The target was a phage protein with this sequence: MEQLTIFDVMDETKNKLYEVLEKNGLDYKIHKYYLYSDYEGAVQYYYIRTTDNTIIDLCISDFPEIFAIHKGFRDKQIRKINNWNL

The starting design was a 94-residue minibinder: SEDVLDQLEERVRELRAEGKERHARQAQRVIDAGKKSPALYRFFQRMAEKFSRLLSKQGLSAAEKRRKVLLEVIARGNRIIDMVKNGASLKAFQ

Structure prediction before any mutation:
């Protein structure tokens, strides 16, 4: 299990994403994340790539929500997502 | 409870009066979708009612609650419209 770096602790967005995961009982470690949509800064939609190559689709808002968890997806899906710098 | 489309139409007028045309177009998109699809209309209405109930527990003024509810409906509505345009079934949101 990888430890958080000092840069991870200082990353307020990453901390908020961890809070959403923890509230949903998910114990994933975030490798990268990508903000794919933002409405007035109040509802922000993210893709997360975890250290075990799981992709999580979620939002941060007053009502955070996990939309989907994609496990074991193929290399083509990983390459497409990497174009979003994940 | 109040009709979500009427609330959104008032919100569009407010946003345009503030010069926030991009946000107004986003709200209008949800209005248009709700007028064309009874299923989307009901979903937006249920969403507004749900968020209103959840925010009532937070001690917000009526005006701030309304603003927050409509912001969530607009944001989530646009995401749903985008997903439906890309082939997602409306059942996925029920």
């Amino acid at each position: 299990m990888e430890q958080l770096t000092i840069f991870d602790v200082m990353d307020e967005t990453k901390n908020k994403l961890y809070e959403v995961l923890e509230k949903n009982g998910l114990d994933y470690k975030i490798h990268k994340y990508y903000l794919y949509s933002d409405y007035e800064g109040a509802v922000q939609y993210y893709y997360i790539r975890t250290t075990d190559n799981t992709i999580i689709d979620l939002c941060i808002s007053d009502f955070p929500e996990i939309f989907a968890i994609h496990k074991g997806f193929r290399d083509k899906q990983i390459r497409k997502i990497n174009n979003w710098n994940l | 409870s109040e009709d979500v489309l009427d609330q959104l139409e008032e919100r569009v007028r407010e946003l345009r009066a503030e010069g926030k045309e991009r946000h107004a177009r986003q709200a209008q998109r949800v209005i248009d979708a709700g007028k064309k699809s009874p299923a989307l209309y009901r979903f937006f209405q249920r969403m507004a009612e749900k968020f209103s109930r959840l925010l009532s527990k937070q001690g917000l003024s009526a005006a701030e609650k309304r603003r927050k509810v409509l912001l969530e409906v607009i944001a989530r509505g646009n995401r749903i419209i985008d997903m439906v345009k890309n082939g997602a079934s409306l059942k996925a949101f029920q």

All the structures here were modelled, so every effect on binding is a prediction rather than a measurement.

The first mutant carried Leu71Lys in binder helix 4, where the leucine lay against target Ala42 and Val43. The edit was predicted to boost binding, and the mutant became the parent, the design on which further edits were made. Lys71 kept only the Ala42 contact, while binder Lys68 settled against its salt-bridge partner, target Asp62. A branched hydrophobic side chain was apparently unnecessary at position 71.

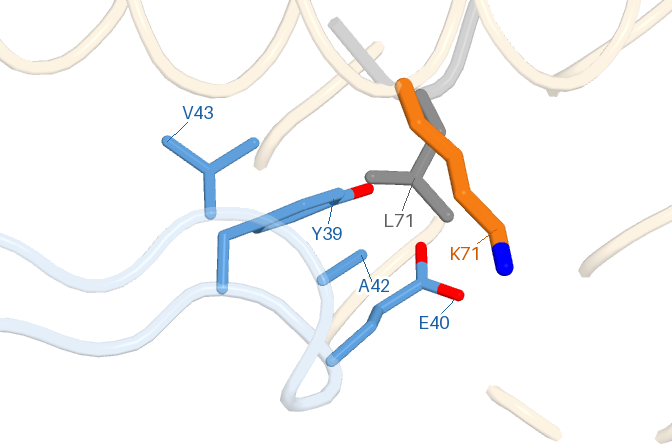
Leu71Lys near target Tyr39, Glu40, Ala42 and Val43, with the old side chain gray, the new one orange and target residues blue. These views use one predicted model apiece and draw its polar contacts as dashes; the text follows the consensus of the predictions, so the two can differ.

Gln94Arg changed the binder's C-terminal residue, which had no lasting contact with the target. Predicted binding was essentially unchanged, and the parent stayed. The arginine found no steady partner either, which probably explains why the added charge mattered so little.

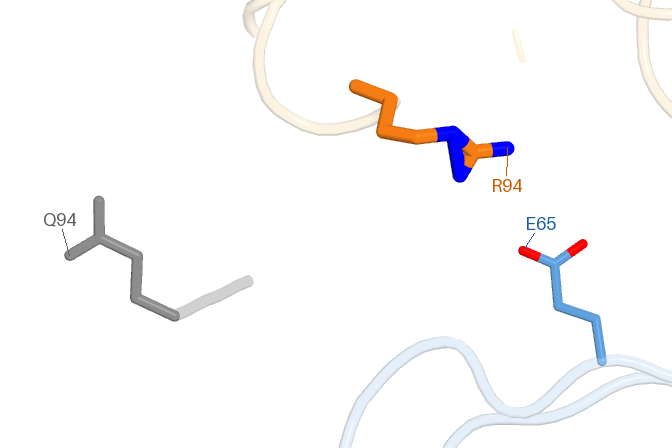
Gln94Arg and target Glu65, with the old binder superimposed on the new pose.

Next, Gln26Lys in helix 2 was paired with Ala75Gln in helix 4. Both old residues touched target Tyr39, and Ala75 also met target Val43 and made a backbone hydrogen bond to target Tyr45. The calculation strongly disfavored the pair, which was dropped. The mutant could not be placed reliably on the target, so there were no contacts to interpret.

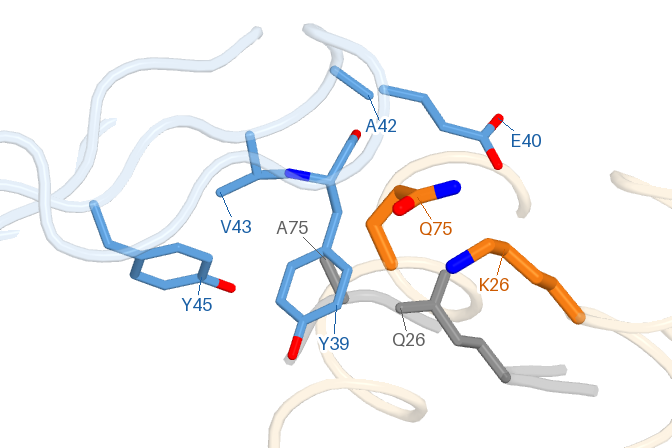
Gln26Lys and Ala75Gln with target Tyr39, Glu40, Val43 and Tyr45.

Ala75Gln was then made alone, replacing the same alanine beside target Tyr39, Val43 and Tyr45. It was predicted to diminish binding and was not kept. The glutamine still touched Tyr39 and Val43, but the backbone hydrogen bond to Tyr45 was gone. In this parent, the longer side chain may have lacked room to settle.

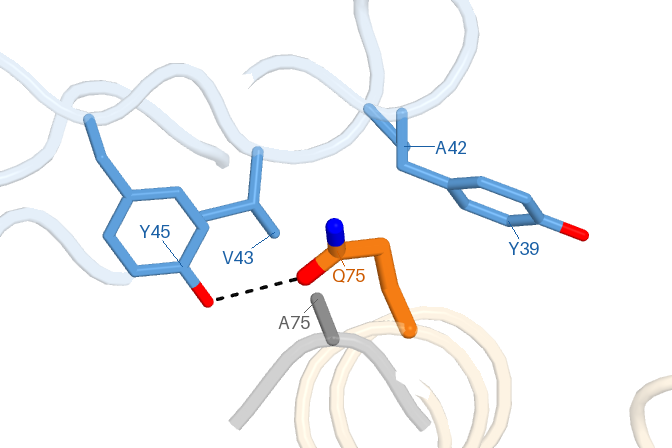
Ala75Gln among target Tyr39, Ala42, Val43 and Tyr45.

Glu72Leu replaced a helix 4 glutamate that hydrogen-bonded to target Ser61 and rested against target Val43 and Phe63. The edit was predicted to diminish binding sharply, so the parent stood. No dependable binding arrangement emerged. A leucine side chain cannot accept a hydrogen bond from serine, so the mutant may have lost a polar anchor.

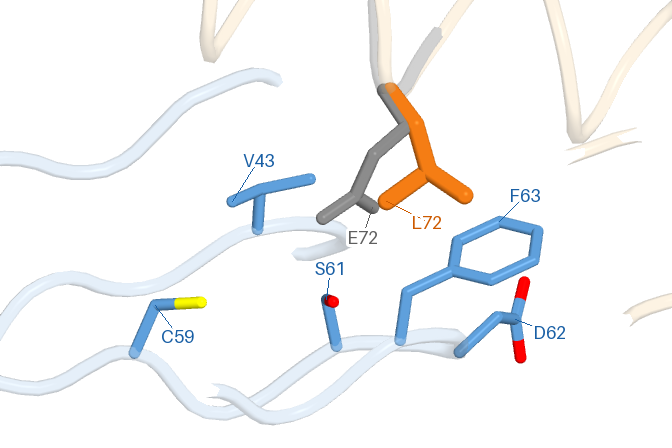
Glu72Leu overlaid on the parent's pose, with target Val43, Ser61, Asp62 and Phe63.

The next mutant combined His23Phe in helix 2 with Lys71Ala and Ala75Gln. His23 had touched target Glu40, Lys71 target Ala42, and Ala75 target Tyr39, Val43 and Tyr45. The calculation favored this combination, and all three edits were carried forward.

The binder shifted on the target. Phe23 lay against target Tyr39 and Glu40, and Ala71 also met Tyr39. Gln75 nestled among target Tyr39, Val43 and Tyr45, hydrogen-bonded to target Ser37 and the Val43 backbone, and retained the backbone bond to Tyr45. Binder Arg11 and Lys20 gained salt bridges to Glu40, while binder Arg76 left target Phe67. Since Ala75Gln alone had been disfavored, its value seemed to depend on its neighbors. Shrinking residue 71 may have let the glutamine reach its partners, but this mutant could not separate the three effects.

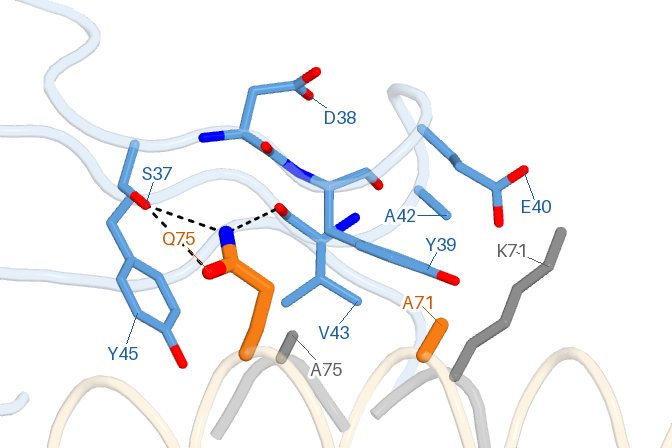
Lys71Ala and Ala75Gln with target Ser37, Tyr39, Ala42, Val43 and Tyr45.

Arg11Ala removed the helix 1 side chain that now formed a salt bridge with target Glu40. It was heavily disfavored by the calculation, and Arg11 was retained. Alanine made no steady target contact, suggesting that arginine's reach and positive charge mattered at this acidic loop.

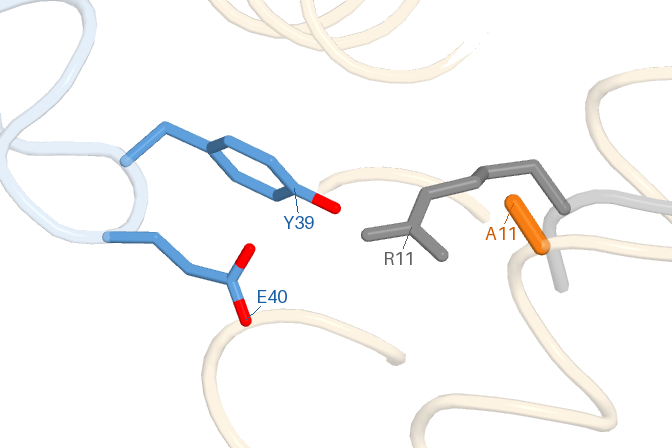
Arg11Ala with target Tyr39 and Glu40.

Gln58Lys and Leu90Met altered two binder loop residues, neither in regular contact with the target. Together they were predicted to boost binding, and both entered the parent. The new side chains had no steady target partners either, so the contacts did not explain the gain, and neither edit could be credited alone.

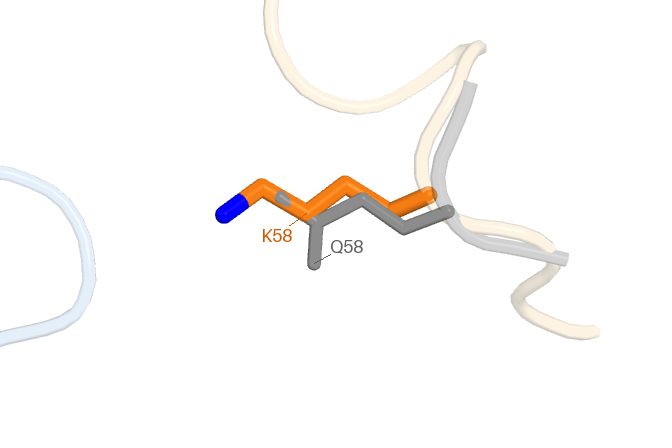
Gln58Lys, with no target residue near enough to be drawn.

Gln26Lys was now made by itself, at a glutamine that only grazed target Asp38 and Tyr39. The calculation favored it, and the mutant became the parent. Lys26 hydrogen-bonded to target Ser37 and the backbone of Asp38. Its long side chain and terminal donor probably suited these oxygen atoms. Its earlier pairing with Ala75Gln had come before the binder shifted, which may explain the different outcome.

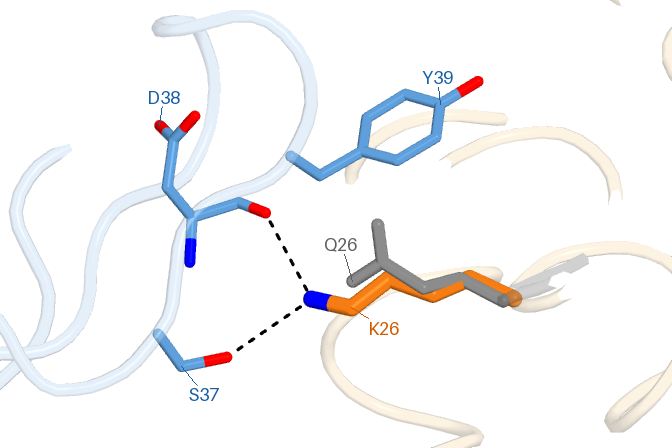
Gln26Lys beside target Ser37, Asp38 and Tyr39.

Gln75Ala restored the original alanine where glutamine had been contacting target Ser37, Tyr39, Val43 and Tyr45. This was predicted to diminish binding greatly, and Gln75 stayed. Alanine still touched Tyr39, Val43 and Tyr45, but the position's hydrogen bonds disappeared. Binder Phe23 also lost Tyr39, and binder Lys26 traded its hydrogen bonds for contact with that ring. In this parent, Gln75 appeared to organize the surrounding interface.

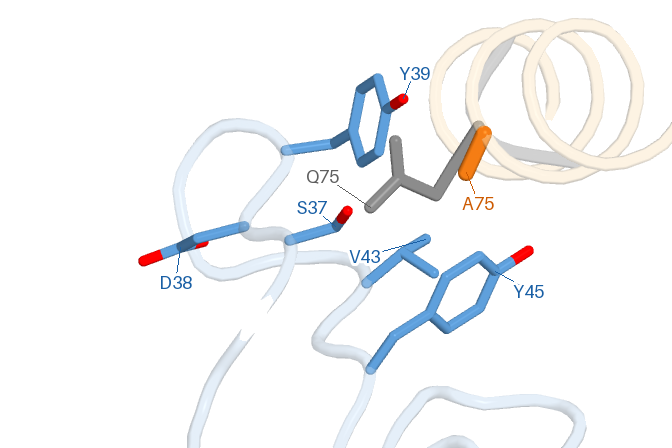
Gln75Ala with target Ser37, Asp38, Tyr39, Val43 and Tyr45.

Another mutant joined Leu54Glu and Leu55Ala to Gln75Ala. Leu54 in helix 3 touched target Phe63, Leu55 in the following loop touched target Asp62 and Phe63, and Gln75 held the contacts just described. The calculation strongly disfavored the set, and none was kept. Glu54 still met Phe63, but Ala55 hardly reached it. Ala75 retained the backbone bond to target Tyr45 while losing the bonds to Ser37 and Val43, and binder Phe23 and Lys26 changed as before. Losing Gln75 could have accounted for much of the result, leaving the leucines' share unclear.

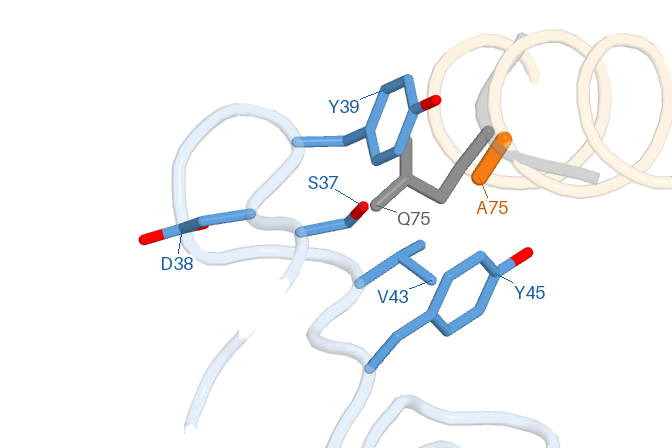
Gln75Ala in the triple mutant, with target Ser37, Tyr39, Val43 and Tyr45.

Phe23His and Leu54Lys changed the ring lying against target Tyr39 and Glu40 and the leucine beside target Phe63. The calculation was about indifferent to the pair, so the parent remained. His23 kept both contacts and added hydrogen bonds involving backbone atoms to the same residues, while Lys54 still reached Phe63. Binder Lys20 lost its salt bridge, and binder Lys26 lost its bond to target Ser37 but met Tyr39. Binder Glu18 was no longer close to the like-charged Glu40. These gains and losses may have cancelled.

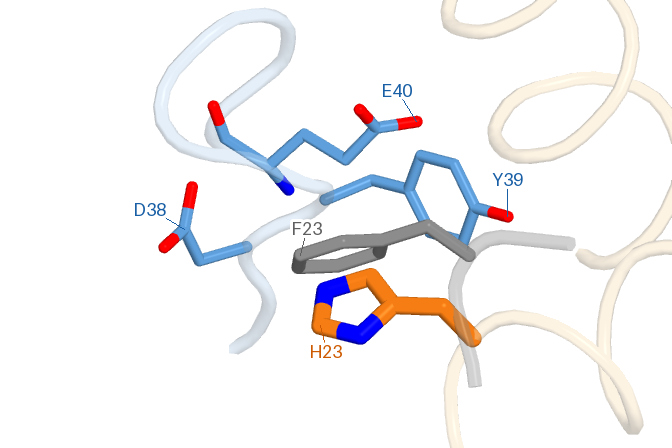
Phe23His near target Asp38, Tyr39 and Glu40.

Leu54Gln with Leu55Ala again replaced both leucines that touched target Phe63. The pair was predicted to diminish binding and was discarded. Gln54 maintained contact with the ring, whereas Ala55 only brushed it. Binder Lys58 reached Phe63 and hydrogen-bonded to the backbone of target Asp62, and binder Lys68 leaned on Asp62. Those additions apparently did not make up for the reduced hydrophobic cover.

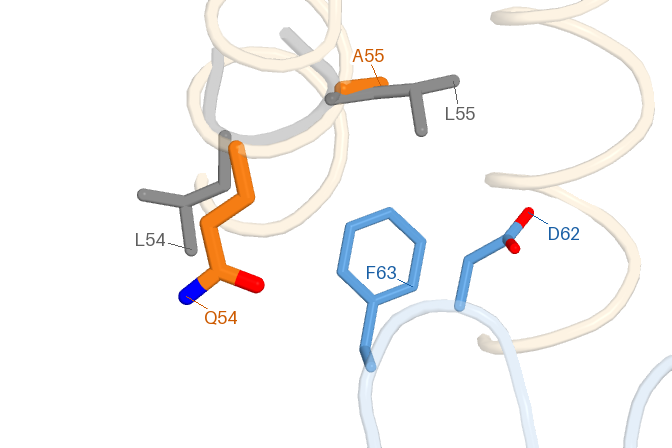
Leu54Gln and Leu55Ala beside target Asp62 and Phe63.

Lys68Leu and Arg79Phe made two charged helix 4 positions hydrophobic. Lys68 had formed a salt bridge with target Asp62, while Arg79 had paired with target Asp57 and lain along target Tyr45 and Phe67. The mutant was strongly disfavored by the calculation and was set aside. The binder moved, leaving Leu68 skimming target Tyr39 and Phe79 against target Tyr36 and Trp84. Binder Lys26 lost its bond to target Ser37, and binder Leu54 left target Phe63. The salt bridges probably helped align the helix, though their separate roles were unresolved.

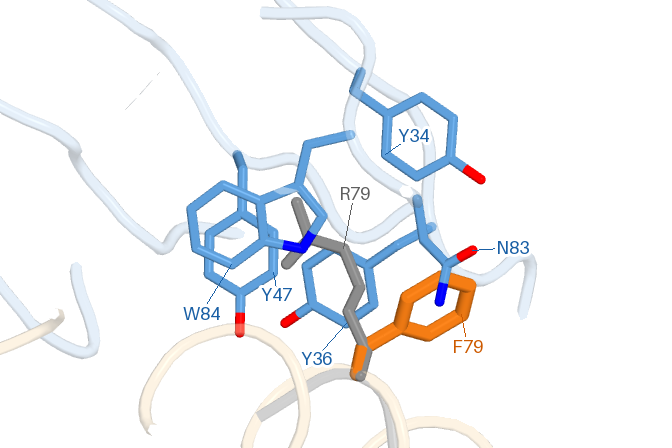
Arg79Phe with target Tyr34, Tyr36, Tyr47 and Trp84, the old binder superimposed on the new pose.

Ala71Val enlarged the helix 4 alanine that touched target Tyr39. It was predicted to diminish binding substantially, so alanine stayed. Valine reached target Val43 as well as Tyr39, but binder Lys26 lost its bond to target Serine 37, and binder Glu18 moved away from target Glu40. A branched side chain may have wedged the surfaces apart, consistent with the earlier preference for flexible lysine over leucine. Valine is also less suited to a helix than alanine.

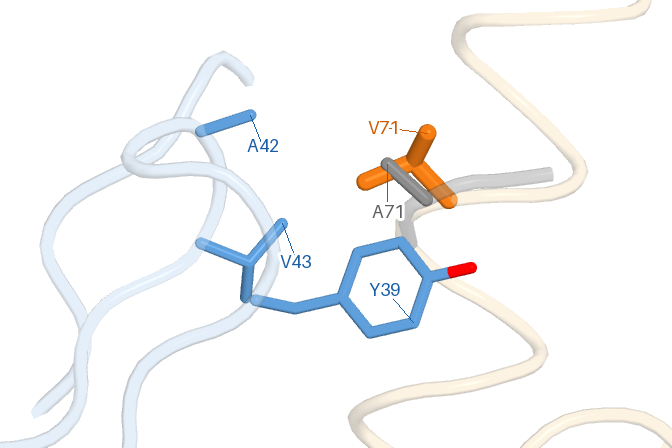
Ala71Val among target Tyr39, Ala42 and Val43.

Phe23Val replaced the helix 2 ring that rested on target Tyr39 and Glu40. The calculation disfavored it, and the parent was retained. Valine touched both residues, but binder Arg11 lost its salt bridge to Glu40, while binder Lys20 pressed against that glutamate and binder Glu18 moved away. A ring at position 23 may have helped hold the target loop within reach of Arg11, whose bridge had also survived with histidine there.

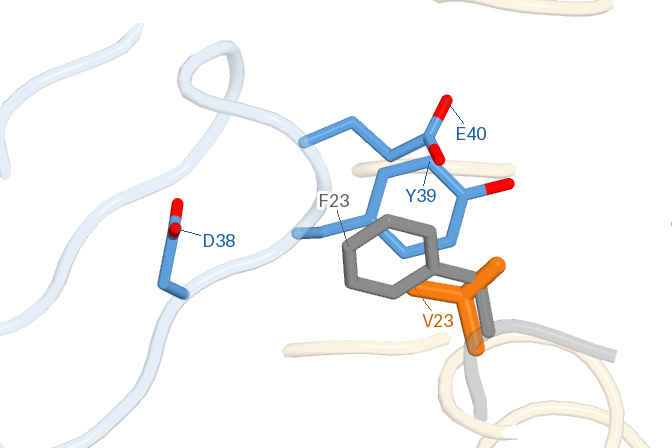
Phe23Val near target Asp38, Tyr39 and Glu40.

The best design overall carried His23Phe, Gln26Lys, Gln58Lys, Leu71Ala, Ala75Gln and Leu90Met. The calculation strongly favored it over the starting design, and its interface was modelled with confidence.

Its sequence was: SEDVLDQLEERVRELRAEGKERFARKAQRVIDAGKKSPALYRFFQRMAEKFSRLLSKKGLSAAEKRRKVLAEVIQRGNRIIDMVKNGASMKAFQ

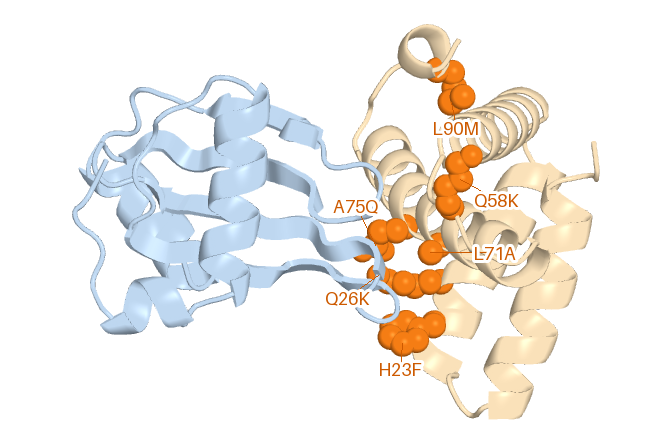
The whole final complex, with the target pale blue, the binder pale orange and side chains that differ from the start as orange spheres.

Against this target, the predictions favored a binder whose helix 4 lay across the target's strands with polar anchors along its length. Lys68 paired with target Asp62, Glu72 with target Ser61, Arg76 with target Glu65, and Arg79 with target Asp57. In the middle, they preferred a small Ala71 together with Gln75, whose amide could hydrogen-bond around target Ser37 and Val43.

Beside that helix, the predictions favored a ring at binder position 23 against target Tyr39 and Glu40, a long donor at 26 reaching target Ser37 and Asp38, and positive charge near Glu40, especially from binder Arg11. Target Phe63 seemed best covered by hydrophobic binder residues (Phe51, Leu54 and Leu55), although lysine was tolerated at 54 in one paired edit.

The binder changes to avoid, by the same predictions, were hydrophobic replacements of Glu72 or of Lys68 and Arg79 together, branched side chains at 71, valine at 23, trimming Arg11 and replacing both leucines beside target Phe63. Gln75 and Lys26 were favored only in the shifted arrangement that came with Phe23 and Ala71, so these residues are best treated as a set.